Student: The target is a GDSL-type esterase/lipase family protein from an unclassified Roseateles, possibly just one domain: MKRRRVLHPTLVGFLVSLAGLTELTVAAEPVPGTVVLEGFQANPARPRQRLLVVGDSTAVGTGASAPAQSLVGLIGRAHPDWMIRNLALDGAKLEDIAAQLRVGAESYDRLLILGGGNDVIRLSSLPQMREQLNTILSLAKQRSSTVVLMPAGNVGNAPFFFWPLSRWMTQRSRELHALAAQLAAVHEVSYVRLFKERAEDPFVAQAKLLHADDGIHPSDAGYALWLRELQAQAPGLF

The starting design is a 78-residue minibinder: DREERRRRLRRQLERLFRRLDELSDGPASEEVIREFVLVVIQMQMIAMALGYDHRVFAAAIKDDVQEKFERLERKLAR

Predicted starting complex, target first:
């Protein structure tokens, strides 16, 4: 079978045959266009409400031009009298989000969980995701009576993923959201559905506008769309 | 050191290209296909860390990745 050659000079030298490998290691360094950022924080002098945010890069605001333009930053703008503590970390999986919820013991008026996308990308098993979501929701309810679970959208619709990767990412995203809806109901947590099939997803129709340059994370406009979804699906909470 | 980081990333990318060949040439299983997908994702992320646009790199590898994946799927279906 004839392999199509690409004229990009740095790729020609990569096709080298070697003996088998037993383990792969992913580089720890950030990709270009993704910067490790402190997630948006807010500490007004006399806060009317206290919000805890846990999650991954989408809670950190990766892809936004600044923390203030992230989803959490936009919440802060809508509620300048809220205290916001953001414990999110880039690359966090569900098990890491559970660990974030173990930091401190303070109660909050609201708790927002923004994650699950890394479990989709790294192909975490359905039983692992179920176990970790149960733990997360149980821990979250100990910290606030008002908990919102807002998993990443359809990962397979991100420009970064081509077929067949995109198909796997969409199927895993669908499974994550089915679990999230089920377990949120069990734990009396509000669930926000960002998942859409390709034909219905504005992140496909306006892919360039709504994605950051990395083709994975939302842009400023993408995070603004997420705020609208949050406010529509959890009315009166944000 | 940026130069040493780039050398490490290039070596990792070379290893991943070799691993992709090994997976596609070997016996198929759900675990092999899972590793294949993860390897391609890692390759794309490393290429971005090396300064490649994700669209340019994806275009460079897409036909090879799709052919190898289809081979694995055919083996698994048997």
């Amino acid at each position: 079978m004839k392999r199509r050659r690409v004229l990009h000079p740095t790729l020609v030298g990569f096709l080298v045959s070697l003996a088998g490998l037993t383990e792969l290691t992913v580089a720890a360094e950030p990709v270009p266009g993704t910067v490790v950022l402190e997630g948006f924080q807010a500490n007004p002098a006399r806060p009317r409400q206290r919000l805890l945010v846990v999650g991954d890069s989408t809670a950190v605001g990766t892809g936004a031009s600044a923390p203030a333009q992230s989803l959490v930053g936009l919440i802060g703008r809508a509620h300048p009298d809220w205290m916001i503590r953001n414990l999110a970390l880039d690359g966090a999986k569900l098990e890491d989000i559970a660990a974030q919820l173990r930091v401190g013991a303070e109660s909050y008026d609201r708790l927002l969980i923004l994650g699950g996308g890394n479990d989709v990308i790294r192909l975490s098993s359905l039983p692992q995701m179920r176990e970790q979501l149960n733990t997360i929701l149980s821990l979250a309810k100990q910290r606030s009576s008002t908990v919102v679970l807002m998993p990443a959208g359809n990962v397979g619709n991100a420009p970064f993923f081509f077929w067949p990767l995109s198909r796997w990412m969409t199927q895993r995203s669908r499974e994550l959201h089915a679990l999230a809806a089920q377990l949120a109901a069990v734990h009396e947590v509000s669930y926000v559905r960002l998942f859409k099939e390709r034909a219905e997803d504005p992140f496909v129709a306006q892919a360039k506008l709504l994605h950051a340059d990395d083709g994975i994370h939302p842009s400023d406009a993408g995070y603004a769309l997420w705020l609208r979804e949050l406010q529509a699906q959890a009315p009166g909470l944000f | 050191d940026r130069e040493e980081r780039r050398r490490r990333l290039r070596r990792q990318l070379e290893r991943l290209f070799r691993r992709l060949d090994e997976l596609s040439d070997g016996p198929a299983s759900e675990e092999v296909i899972r590793e294949f997908v993860l390897v391609v994702i890692q390759m794309q992320m490393i290429a971005m860390a090396l300064g490649y646009d994700h669209r340019v790199f994806a275009a460079a590898i897409k036909d090879d990745v799709q052919e190898k994946f289809e081979r694995l799927e055919r083996k698994l279906a048997r």

Where does it sit?

Tutor: Mainly on a hydrophobic stretch of the target from Pro159 to Trp168, with Ile121 to Leu123 and the loop around Asp214 nearby. Binder helices 2 and 3 make most contacts. Every structure here is predicted, and every verdict on binding is computed from those structures, not measured.

Student: Take Arg19→Lys + Gln44→His. Arg19 has no steady contact, while Gln44 lies against target Phe160 and Phe162 and hydrogen-bonds to the Phe160 backbone.

Tutor: The modelled interface deteriorates sharply. Lys19 stays free, and His44 keeps both phenylalanines without the hydrogen bond. Binder Val37 and Ile41 lose target Trp168 and Leu165, respectively. A rigid ring may fit poorly at 44, though neither change is isolated.

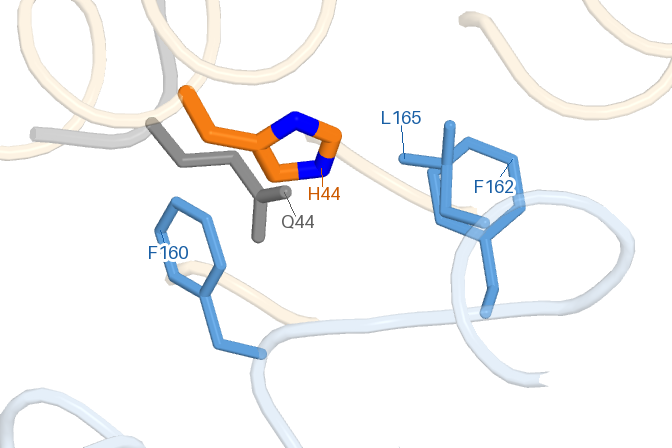
Gln44→His near target Phe160, Phe162 and Leu165, with the old side chain gray, the new one orange and target residues blue. The close-ups each come from a single predicted structure, whose polar contacts are dashed; the discussion ignores those that don't recur across predictions.

Student: What about Val40→Ile, on helix 2 against target Leu165?

Tutor: It is a far poorer predicted binder. Ile40 also reaches target Phe162, but the pose moves, suggesting little room for an extra methyl group.

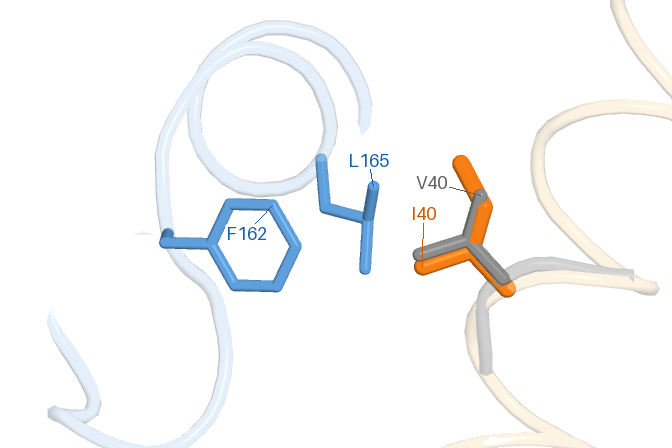
Val40→Ile by target Phe162 and Leu165, with the old binder overlaid on the new pose.

Student: And Met45→Phe? The methionine rests on target Phe160.

Tutor: The modelled interface improves, making this the running best. Phe45 touches target Ile121 and Ile216 as well as Phe160, so the ring probably fills a hydrophobic hollow more fully. Binder His54 also gains a hydrogen bond to the backbone of target Asp213.

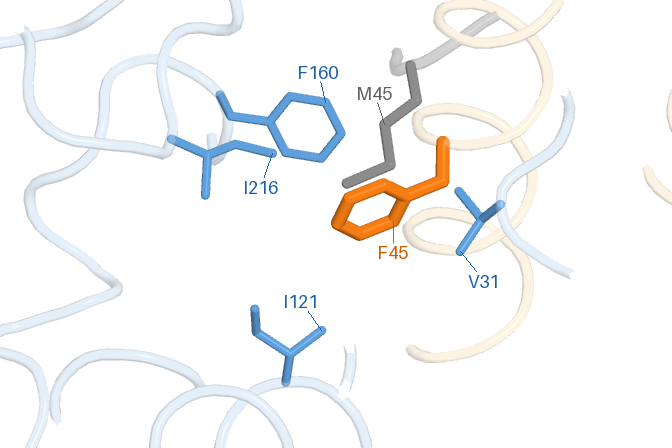
Met45→Phe among target Val31, Ile121, Phe160 and Ile216.

Student: Keeping Phe45, what does Phe57→Tyr do? That helix 3 residue has no regular target partner.

Tutor: It gives a poorer predicted binder. Tyr57 finds no partner either, and the new His54 hydrogen bond disappears. The hydroxyl may disturb how the helix sits.

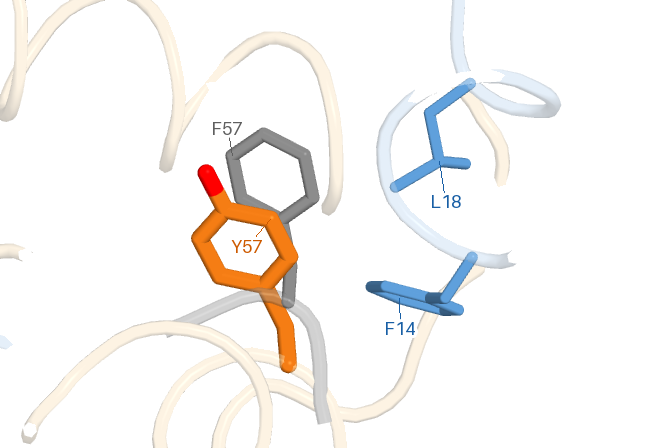
Phe57→Tyr with target Phe14 and Leu18.

Student: Consider Leu50→Ser + Glu73→Val. Leu50 makes no lasting target contact, and Glu73 forms a salt bridge with target Arg167.

Tutor: Predicted binding is much poorer, with no reliable placement of the binder. Valine cannot form that bridge, and serine could weaken the binder's own packing. Either might be responsible.

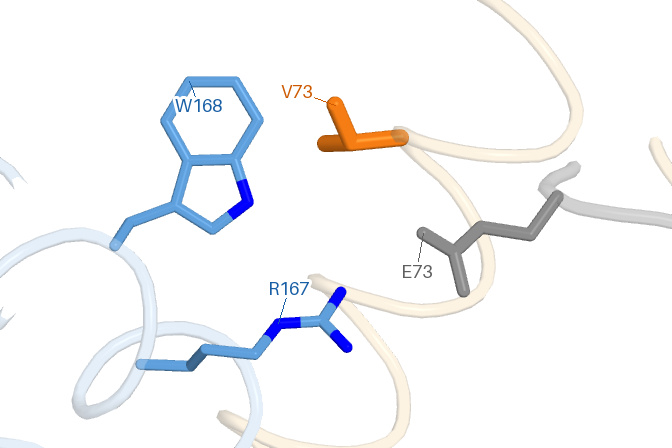
Glu73→Val near target Arg167 and Trp168, with the variant superposed on the earlier pose.

Student: How about Arg10→Asn + Met48→Arg? Arg10 grazes target Glu23, and Met48 sits against target Phe160 and Asp214.

Tutor: The modelled interface deteriorates. Asn10 brushes target Leu18. Arg48 forms a salt bridge with Asp214 but leaves Phe160, and binder Ile41 loses target Phe161. Hydrophobic packing may matter more here than pairing charges, though the changes come together.

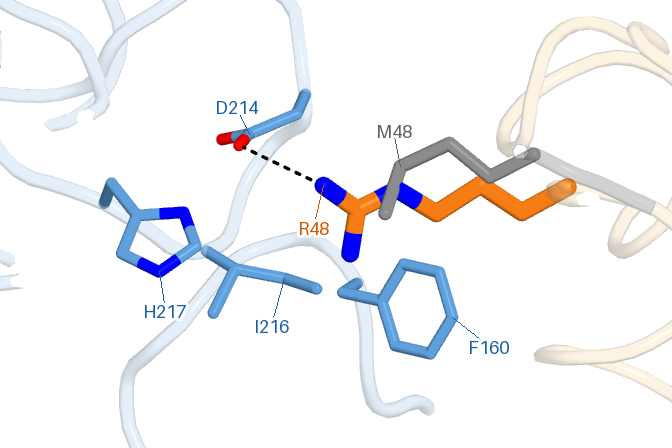
Met48→Arg beside target Phe160, Asp214, Ile216 and His217.

Student: And Tyr52→Phe, in a binder loop that just brushes target Ser17?

Tutor: Predicted binding is about level, so the running best stands. Phe52 settles against target Leu18, Leu21 and Thr22, yet those contacts bring no evident gain.

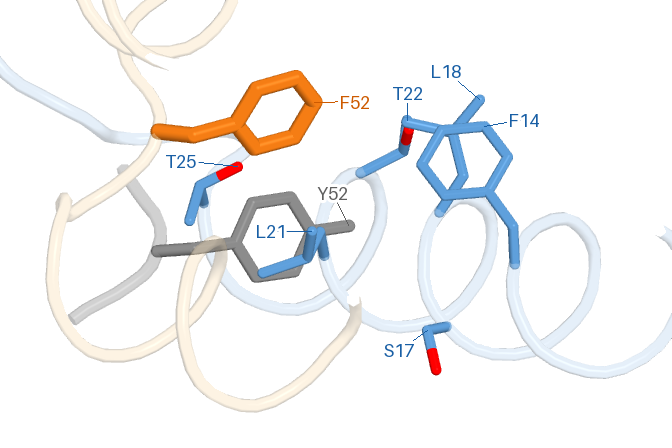
Tyr52→Phe with target Phe14, Ser17, Leu18, Leu21, Thr22 and Thr25.

Student: Arg74→Glu reverses a charge on helix 3, at a position with no steady target contact. What happens?

Tutor: Little changes, and it is not kept. Glu74 is also unpaired, which probably explains the indifference.

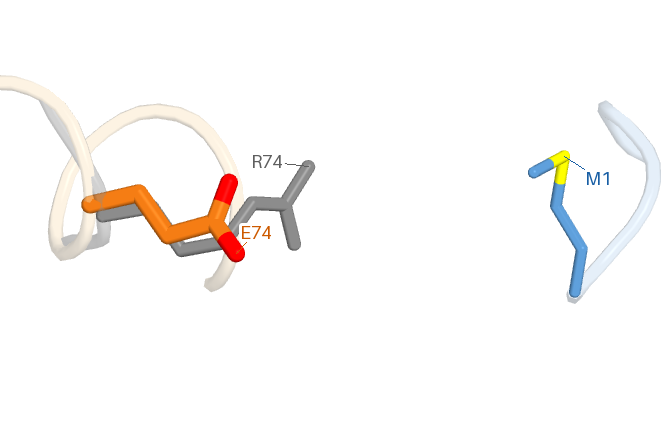
Arg74→Glu with target Met1.

Student: What of Arg5→Ile + Ala49→Arg? Arg5 is clear of the target, while Ala49 skims target Pro30 and Val31.

Tutor: The design is a comparable predicted binder and is set aside. Neither new side chain holds a contact, although binder Glu14 now meets target Leu18. Both positions seem peripheral.

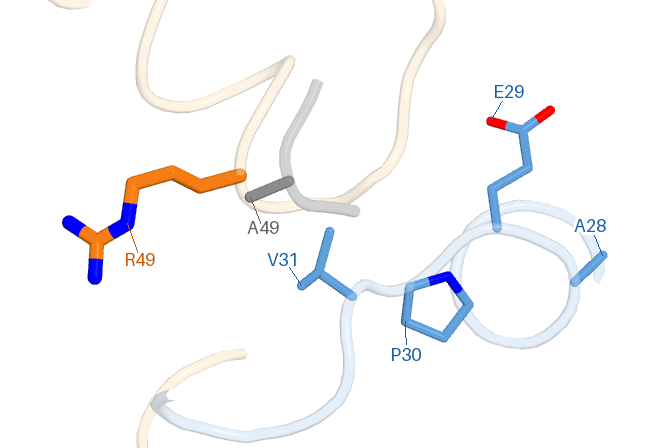
Ala49→Arg near target Ala28, Glu29, Pro30 and Val31.

Student: Then Glu3→Asp + Glu67→Tyr? Glu3 lightly touches target Glu23, and Glu67 has no regular partner.

Tutor: The modelled interface holds level, and neither change carries forward. Asp3 loses that touch, and Tyr67 meets target Arg4, near a chain end that may be too mobile to offer much.

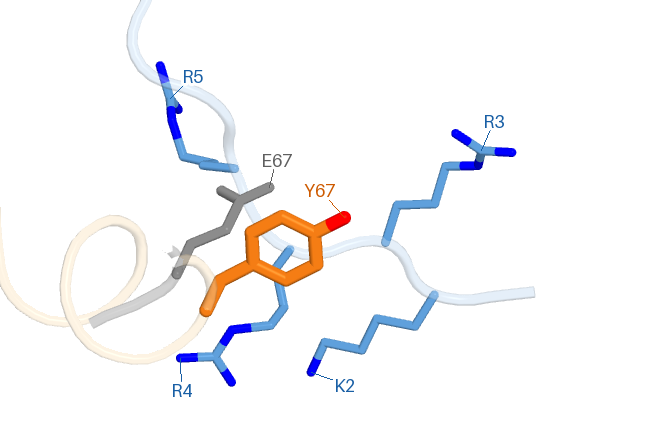
Glu67→Tyr with target Lys2, Arg3, Arg4 and Arg5.

Student: What about Ile33→Leu, where helix 2 meets target Trp168?

Tutor: This is a better predicted binder and joins Phe45 in the running best. Leu33 touches the same tryptophan, and binder Arg34 comes near the like-charged target Arg172, so the contacts don't explain the gain.

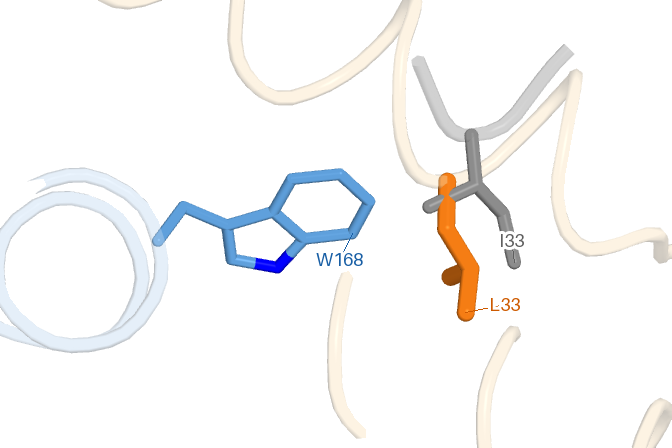
Ile33→Leu against target Trp168.

Student: Now Gln44→Gly + Phe69→Tyr. Gln44 has its hydrogen bond to target Phe160 and packs against that residue and Phe162; Phe69 rests on target Pro164.

Tutor: The modelled interface improves, and both changes enter the running best. Gly44 only grazes Phe160. Tyr69 keeps Pro164, adds target Trp163 and hydrogen-bonds to Trp168. Binder Arg34 leaves target Arg172, while His54 loses its Asp213 bond. The hydroxyl may anchor helix 3, or glycine may relieve crowding; the credit cannot be divided. Evidently this design can spare Gln44's hydrogen bond.

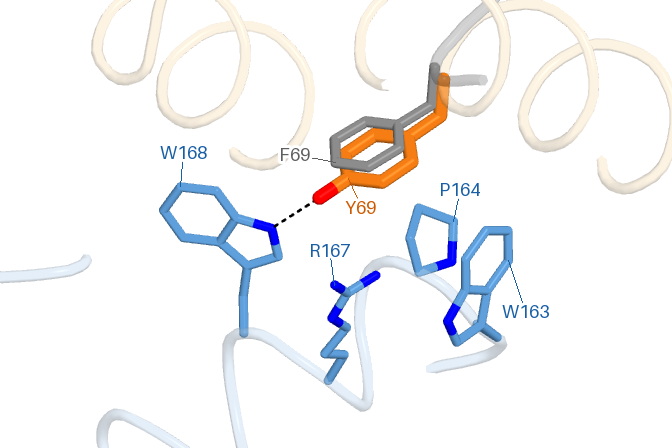
Phe69→Tyr among target Trp163, Pro164, Arg167 and Trp168.

Student: On that background, what does Arg74→Trp do? The arginine still has no target partner.

Tutor: It makes no real difference and is dropped. Like glutamate, tryptophan finds no steady contact, so position 74 appears to lie outside the interface.

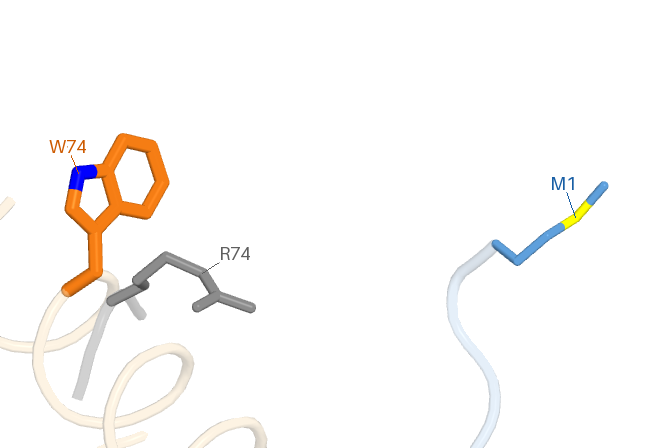
Arg74→Trp with target Met1.

Student: And Leu33→Ile, restoring the original residue against target Trp168?

Tutor: Predicted binding is much the same, so Leu33 stays. Ile33 still touches Trp168, though binder Phe17 loses target Phe14 and Val37 loses target Leu165. Leucine's earlier advantage may depend on the surrounding design.

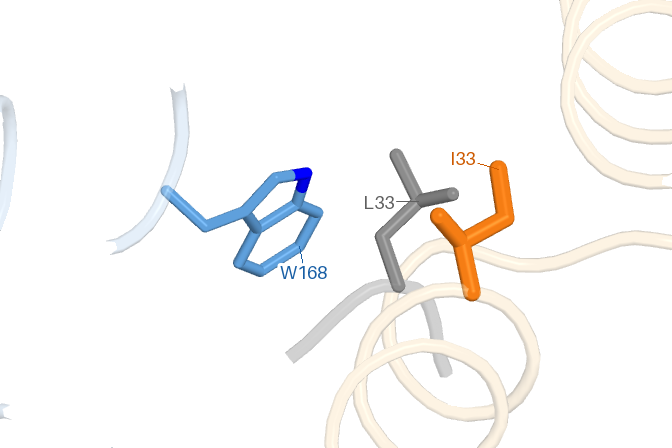
Leu33→Ile beside target Trp168.

Student: How does Leu9→Met + Leu33→Phe fare? Leu9 has no lasting target contact, and Leu33 leans on target Trp168.

Tutor: The modelled interface is essentially as good as before, and the running best remains. Met9 stays free, while Phe33 keeps Trp168, which seems to accept several hydrophobic shapes. Binder Arg10, Phe17 and Tyr52 gain contacts with target Leu11 or Leu18, without clear benefit.

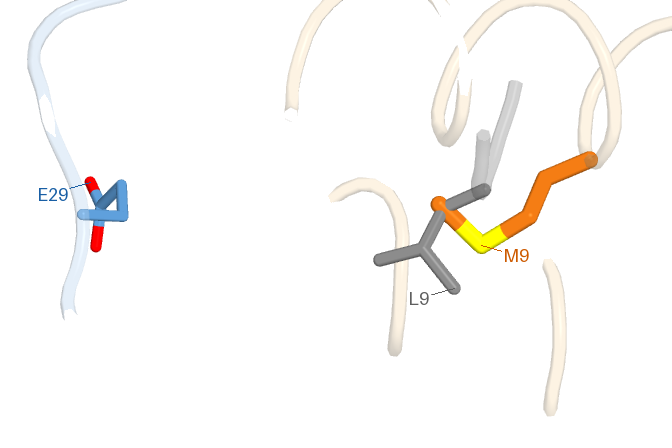
Leu9→Met with target Glu29.

Student: And Lys68→Thr, on helix 3 with no steady target contact?

Tutor: Predicted binding hardly moves, and the change is not kept. Thr68 is likewise out of contact. Binder Phe17 trades target Phe14 for Leu7 and Leu11, suggesting that this edge is loosely defined.

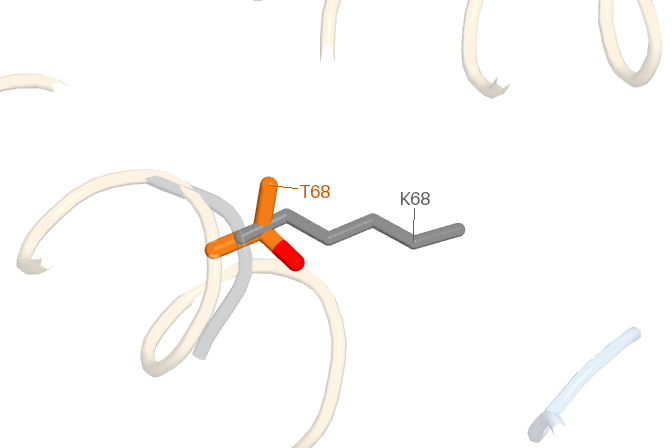
Lys68→Thr, with the old binder overlaid on the new pose and no target residue near enough to draw.

Student: Which design is best overall?

Tutor: The one with Ile33→Leu + Gln44→Gly + Met45→Phe + Phe69→Tyr. It is a far better predicted binder than the start, with a confidently modelled interface: DREERRRRLRRQLERLFRRLDELSDGPASEEVLREFVLVVIQMGFIAMALGYDHRVFAAAIKDDVQEKYERLERKLAR

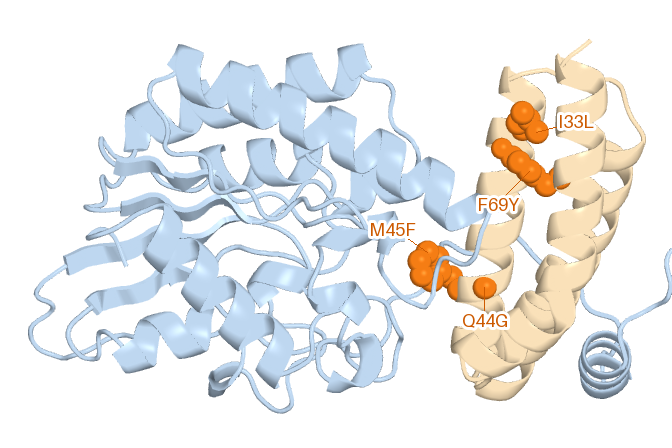
The final complex, with the target pale blue, the binder pale orange and side chains that differ from the start as orange spheres.

Student: So what does this target want from a binder?

Tutor: The predictions favor a well-fitted hydrophobic face. On binder helix 2, that means phenylalanine at 45 against target Ile121, Phe160 and Ile216, a compact valine at 40 against Leu165, and a hydrophobic residue at 33 against Trp168. Binder Val37, Leu38 and Ile41 complete that face. On helix 3, Ala58, Ile61, Lys62 and Val65 surround target Phe162, though none is varied here.

Paired changes give less certain support to glycine at 44 together with tyrosine at 69, methionine at 48 beside target Phe160, and glutamate at 73 opposite target Arg167.

The predictions argue against isoleucine at 40 and tyrosine at 57 and, more tentatively, histidine at 44, arginine at 48 and serine at 50. Extra contacts with the target's N-terminal stretch bring little predicted gain on their own.